Side-chain requirements for a minibinder against a SnoaL-like polyketide cyclase

This site on a bacterial SnoaL-like polyketide cyclase poses a mixed chemical problem: a binder must cover leucine, phenylalanine and proline side chains while satisfying the polar residues and exposed loop backbone beside them. All structures and binding effects described here, however plausible, are computed rather than measured.

Target sequence: METMQQITDYQRVWSDGLNRGDVSTADEAFAPDCTIHFIGLPEPVRGVEAWKQLVAGFLTAFPDMHFTMDEGIVSGDRVAWRWHARGTHMGPLGPLPATGRAVSIWGLIVDHVVDGRVVERWEQFDQTGMLQQLGVQ

Starting binder, with 79 residues and four helices: PPSEEEKAKIREVGNEVLREVLSSPVDQFWAQILYEAKFFFGDDAEKAIEDMRENQDPELADKLEKFLKKLEARLAEAA

Computed backbone of the complex, before any changes:
């Protein structure tokens, strides 16, 4: 029987890696064939390598981004998370060149966890609000 | 600036075009950032694409340019 700390350890490992600019901890926190849904996109991101690629793009844009997991709720093999992050837009965010502006964002996650790794994730954060904070015009 | 109803329509059409033009969900994510910046906030997407081509990722820039042209044509048809 896993403890609550054991079932949530994957996220601590993942967040600690992100906060030092390291996406490679995804290999420990996520199943290789995981599926990541962003609510608002028509297709999920499939596989841990594609997930690392997407997150690396965010870390390029916000090299000082700091993620905080504010609340976690465990029910069986599911974990819900509320989180926030702060950072400074110092590199390209995909097609958006650096603005130098600070952002403060928050989001929600539901994870399906098997053997201590995410097999499926549903995530949303306020993307349009982030763009507004960046002063995109 | 567009109303919430106009934003919803742009997202609907945008998602149709994303599926047609871009096979990678990662590329689709960046395309969504681009079209929201352009259509919700008035950003110069053409300059952003050219800056990306010159300084970042010319392959993605070409994909985003193709996407944007098709999206603009599709939105014009729907008008």
């Amino acid at each position: 029987m896993e403890t609550m700390q054991q079932i949530t350890d994957y996220q601590r490992v993942w967040s600690d890696g992100l906060n030092r600019g390291d996406v490679s901890t995804a290999d420990e926190a996520f199943a290789p064939d995981c599926t990541i849904h962003f609510i608002g996109l028509p297709e999920p991101v499939r596989g841990v390598e594609a997930w690392k690629q997407l997150v690396a793009g965010f870390l390029t844009a916000f090299p000082d981004m700091h993620f905080t997991m504010d609340e976690g709720i465990v029910s069986g093999d599911r974990v819900a998370w509320r989180w926030h992050a702060r950072g400074t837009h110092m590199g390209p965010l995909g097609p958006l060149p650096a603005t130098g502006r600070a952002v403060s964002i928050w989001g929600l996650i539901v994870d399906h966890v098997v053997d201590g790794r995410v097999v499926e994730r549903w995530e949303q954060f306020d993307q349009t609000g982030m763009l507004q904070q960046l002063g995109v015009q | 600036p567009p109303s919430e109803e106009e934003k919803a329509k742009i997202r609907e059409v945008g998602n149709e075009v994303l599926r047609e033009v871009l096979s990678s969900p990662v590329d689709q994510f960046w395309a969504q950032i681009l079209y929201e910046a352009k259509f919700f906030f008035g950003d110069d997407a053409e300059k952003a694409i050219e800056d990306m081509r010159e300084n970042q990722d010319p392959e993605l820039a070409d994909k985003l340019e193709k996407f944007l042209k098709k999206l603009e044509a599709r939105l014009a048809e729907a008008a």

Each mutant is made from, and compared with, the best design so far, called the template. Target residues are labelled as such; all others belong to the binder.

The first mutant combines V26W and F29I in helix 2, where V26 touches target A50, Q53 and L54, and F29 lies against target F38, L41, L54 and F58. Predicted binding is greatly reduced, and no reliable complex emerges. Tryptophan may crowd the target helix, or isoleucine may underfill the space left by the ring.

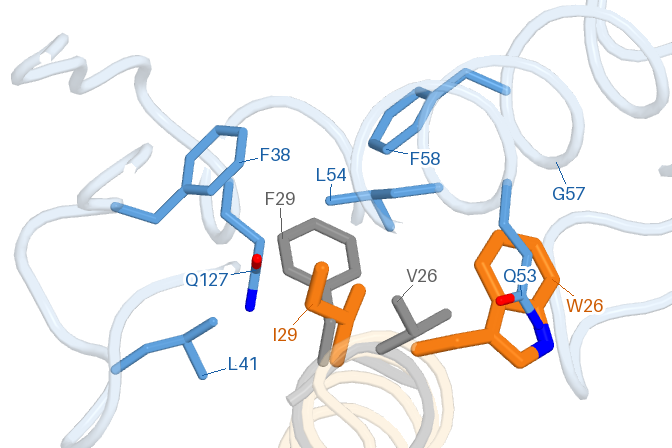
V26W and F29I overlaid on the template pose near target F38, L54 and F58, with old side chains gray, new ones orange and target residues blue. Throughout, dashed lines are the polar contacts of just the one model drawn; only those that persist from model to model count as bonds in the text.

F29Y, L34V, F41N and G42T are tested together. Besides F29, they affect L34 on target P95, F41 on target T128, L131, Q132 and V136, and loop residue G42, which grazes target Q137. Predicted binding is much weaker. The binder cannot be placed with confidence, perhaps because it loses nonpolar surface while bringing a hydroxyl into a hydrophobic patch.

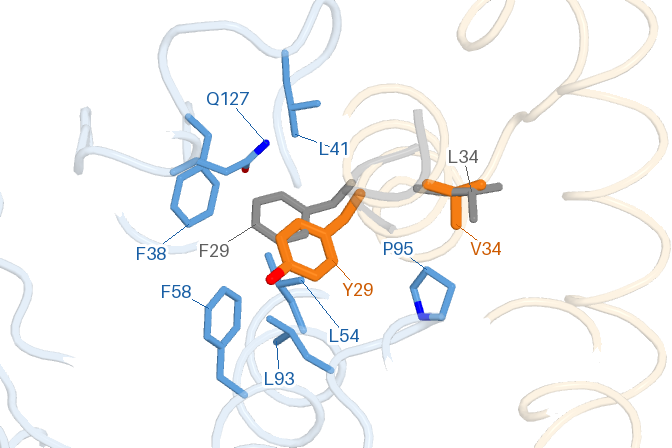
F29Y and L34V overlaid on the template pose near target F38, F58 and P95.

D43L and Q56I replace a loop aspartate touching target V136 and Q137, and a helix 3 glutamine that meets target P92 and hydrogen-bonds to the target G94 backbone. Predicted binding is essentially unchanged, so the template stays. Both new side chains keep the packing, and the lost hydrogen bond appears dispensable or compensated.

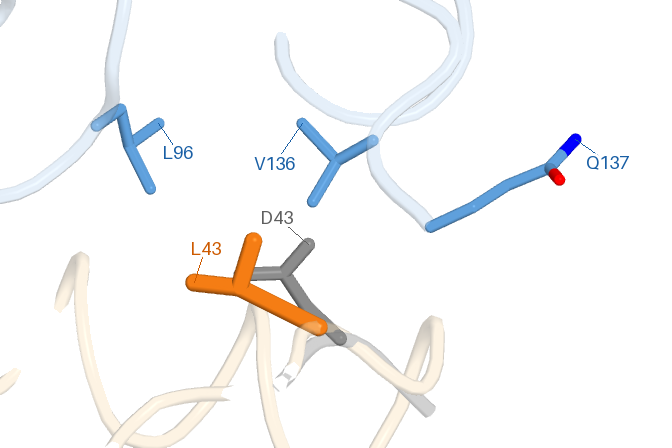
D43L beside target L96, V136 and Q137.

F29W enlarges the ring in the hydrophobic patch, while E36N shortens a helix 2 residue hydrogen-bonded to target Q127 and T128. By the model, this mutant is far less likely to bind. It has no dependable pose; the indole may be too large, or asparagine too short to reach its partners.

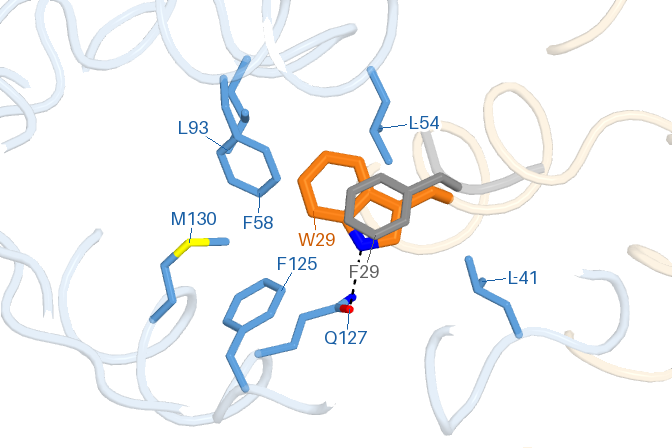
F29W among target L41, L54, F58 and F125.

P1M, E12A, D43N and A78L come next. Of the original residues, only D43 has steady contacts, with target V136 and Q137. Predicted binding is improved, and the mutant becomes the template. N43 hydrogen-bonds to the target Q137 backbone, and A37 now meets target L96. An amide can donate a hydrogen bond where a carboxylate cannot, which may help, although the other replacements could contribute.

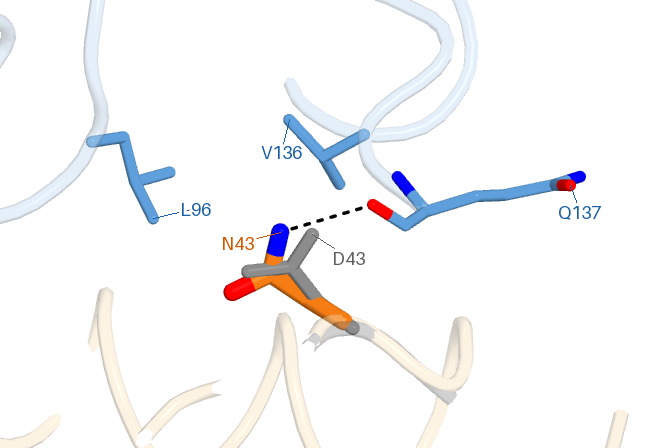
D43N beside target L96, V136 and Q137.

R19N removes a helix 1 arginine that in this template forms a salt bridge with target E43, and L64K replaces a helix 4 leucine resting on target P95. Predicted binding is sharply reduced, with no credible pose. Losing the charge pair and putting lysine against proline are both plausible causes.

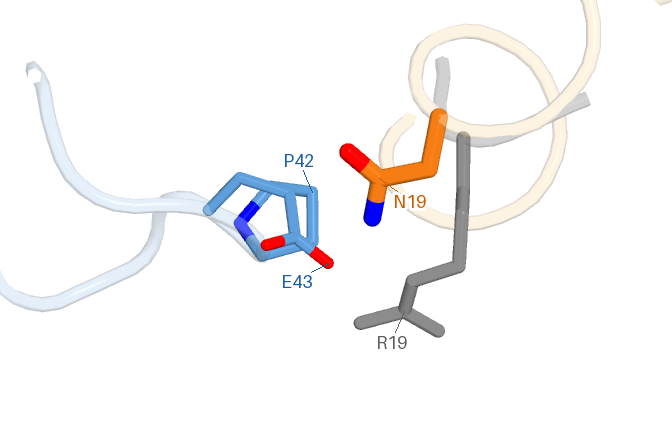
R19N overlaid on the template pose near target P42 and E43.

G14A alters a helix 1 position without steady target contact, and M52Y a helix 3 residue lying on target G94 and P95. Predicted binding is stronger, and both are carried forward. Y52 keeps the same partners, while I33 gains target L93 and A37 gains target V136. Alanine may stabilize its helix and the ring may suit the proline, but this mutant cannot separate those effects.

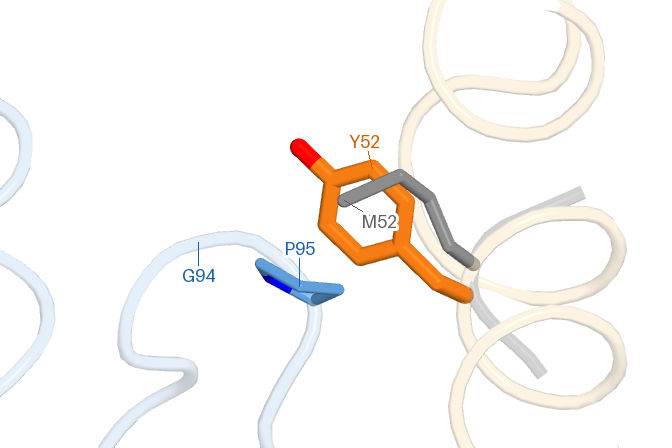
M52Y against target G94 and P95.

W30I and A37V both fall in helix 2, where W30 spans target L54, G57, F58, L93 and G94, and A37 touches target L96 and V136. Much weaker predicted binding results. I30 reaches only target G94 and P95, and V37 only target V136. Isoleucine is probably too small to bridge the target's helix and loop as the indole does.

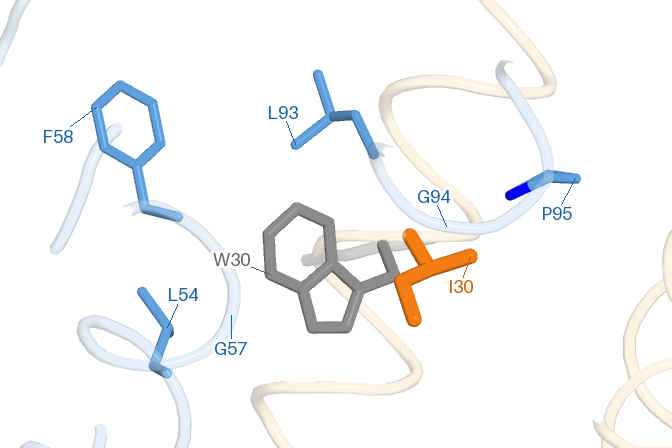
W30I near target L54, F58, G94 and P95.

The loop replacements L22F and N43I change a leucine lacking steady contact and an asparagine here bonded to the target V136 backbone. Predicted binding stays about the same, and neither is kept. I43 merely brushes target G135, suggesting that the backbone hydrogen bond is not essential.

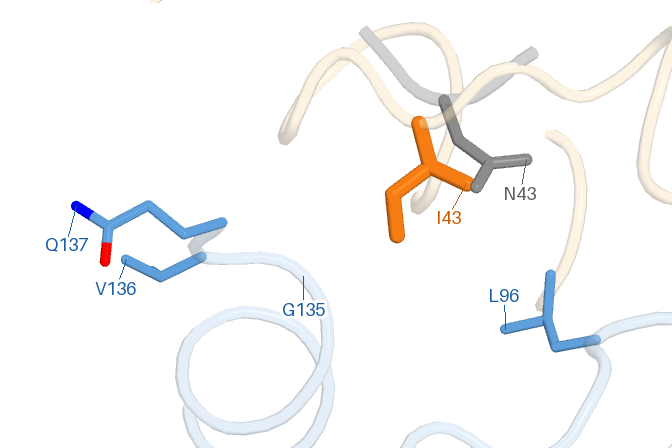
N43I near target G135, V136 and Q137.

P25G removes a helix 2 proline seated on target E43, P44 and V45, while A48T enlarges a helix 3 residue that skims target P95, L96 and P97. The model rates this mutant more likely to bind, making it the template. G25 makes little contact, but T48 settles on target P95, V26 reaches target V45, and Q28 meets target P42 and bonds to the target E43 backbone. Removing proline may let the helix reseat, though threonine could share the credit.

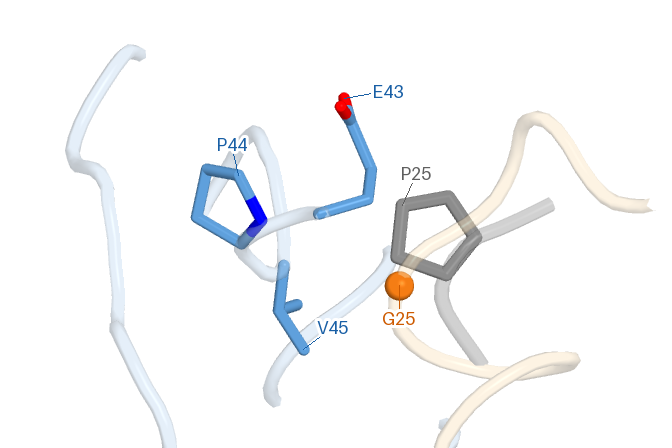
P25G beside target E43, P44 and V45.

Another mutant carries R11S, L34E, E36K and D44N. R11 and E36 hydrogen-bond to target T128, L34 covers target P95, and D44 lightly touches target Q137. Predicted binding is greatly reduced, and no convincing complex forms. Possible causes are a carboxylate placed against proline and disruption of the bonds to target T128.

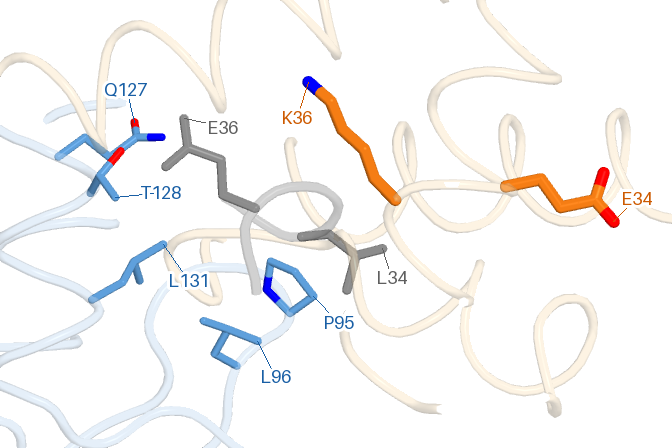
L34E and E36K overlaid on the template pose near target P95, Q127 and T128.

G25Y, W30I, N43M and Y52N replace the glycine near target P44, the bridging tryptophan, the asparagine now bonded to target Q137, and the tyrosine on target G94 and P95. Binding is predicted to be far weaker, with no trustworthy pose. The recurrence of W30I points to the missing indole, although crowding at position 25 or lost packing at 52 could also matter.

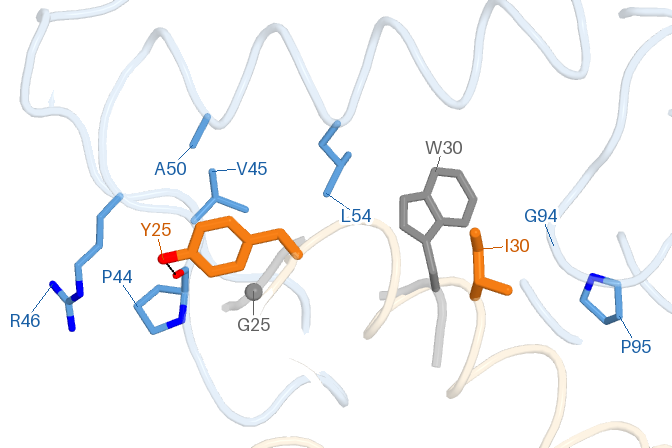
G25Y and W30I near target P44, V45, L54 and P95.

F41A removes the helix 2 ring that covers target T128, L131 and Q132, and T48Q lengthens the residue on target P95. Predicted binding is reduced. A41 touches only target V136, and Q48 shifts to target P97, so the cost probably comes from uncovering the target helix, target P95, or both.

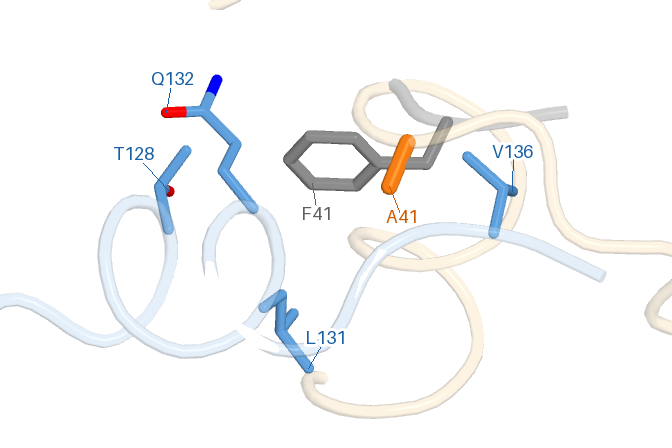
F41A near target T128, L131, Q132 and V136.

K7R changes a helix 1 lysine grazing target T128, and I33Q a helix 2 residue touching target L96, Q127 and L131. Predicted binding is effectively unchanged, and the template is retained. R7 has no steady contact, while Q33 hydrogen-bonds to target Q127, which may offset the lost packing against the leucines.

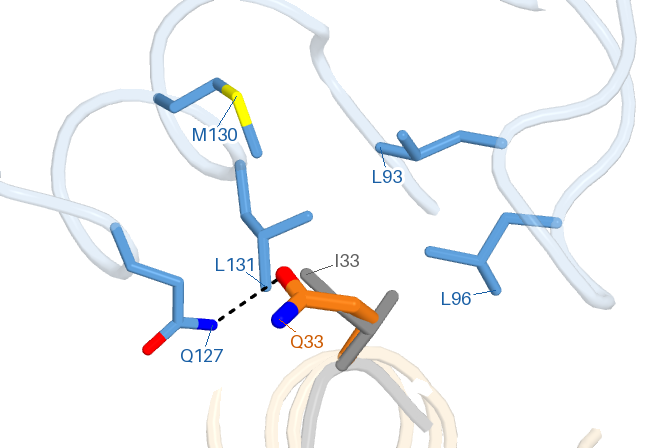
I33Q among target L96, Q127 and L131.

K7R is also paired with Y52M, which restores methionine where tyrosine covers target G94 and P95. By the model, the mutant is about as likely to bind, and it is not adopted. M52 holds the same contacts, and Q56 regains its bond to the target G94 backbone. Either side chain seems adequate, hinting that G14A contributed to the earlier gain.

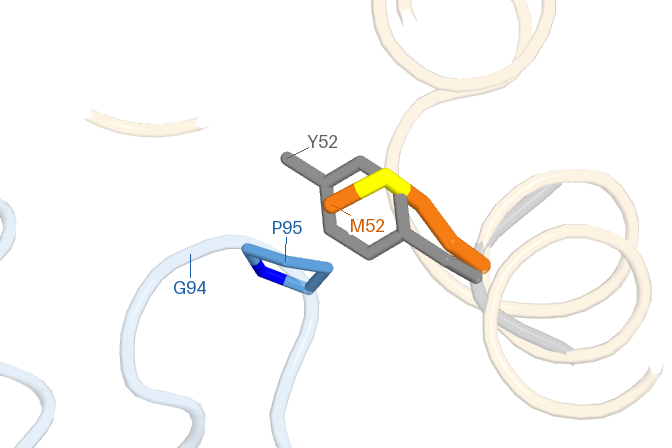
Y52M against target G94 and P95.

S23T, E36H, A37M and F41V alter a loop serine skimming target E43, the glutamate bonded to target T128, the alanine on target L96, and the ring on target T128, L131 and Q132. Predicted binding is much weaker. H36 keeps its bond and M37 adds target L131, but V41 moves to target V136 and Q137, and R11 and N43 lose their hydrogen bonds. Loss of the ring, perhaps with crowding at position 37, is a likely cause.

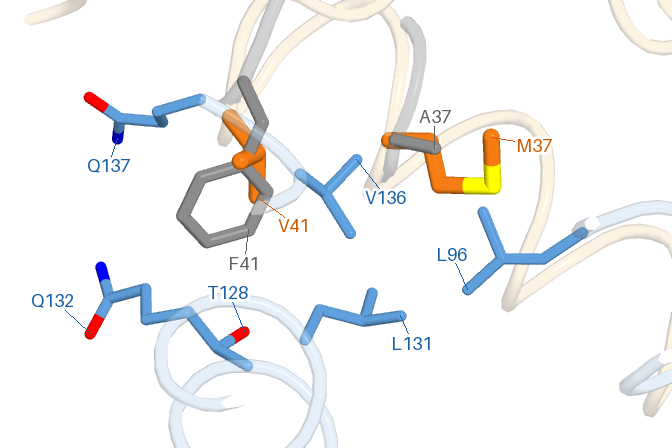
A37M and F41V near target L96, L131, Q132 and V136.

The best design carries P1M, E12A, G14A, P25G, D43N, A48T, M52Y and A78L, and its predicted binding is much stronger than that of the starting binder, with a confidently modelled interface.

Final sequence: MPSEEEKAKIRAVANEVLREVLSSGVDQFWAQILYEAKFFFGNDAEKTIEDYRENQDPELADKLEKFLKKLEARLAELA

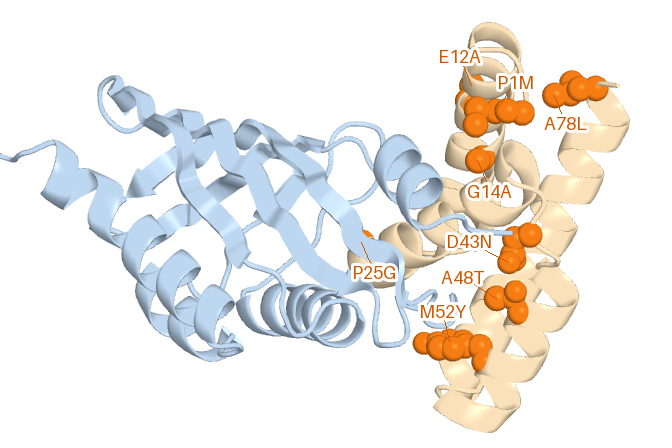
The final complex, with the target pale blue, the binder pale orange and side chains that differ from the start as orange spheres.

The predictions favor an interface carried by helix 2, with phenylalanine at 29 against target F38, L41 and L54, tryptophan at 30 bridging target L54 and the loop around target G94, and phenylalanine at 41 on target L131. Around target P95 they favor uncharged packing from L34, T48, L64 and either tyrosine or methionine at 52. Polar groups complete the site, with R11 and E36 bonding to target T128, Q32 to target Q127, and Q28 to the target E43 backbone when position 25 is glycine. Positions 43 and 56 tolerate nonpolar replacements, and 33 accepts glutamine. Because replacements were always combined, individual causes remain inferences, but the predictions argue against altering F29, shrinking W30 or F41, putting charge against target P95, or removing the arginines at 11 and 19.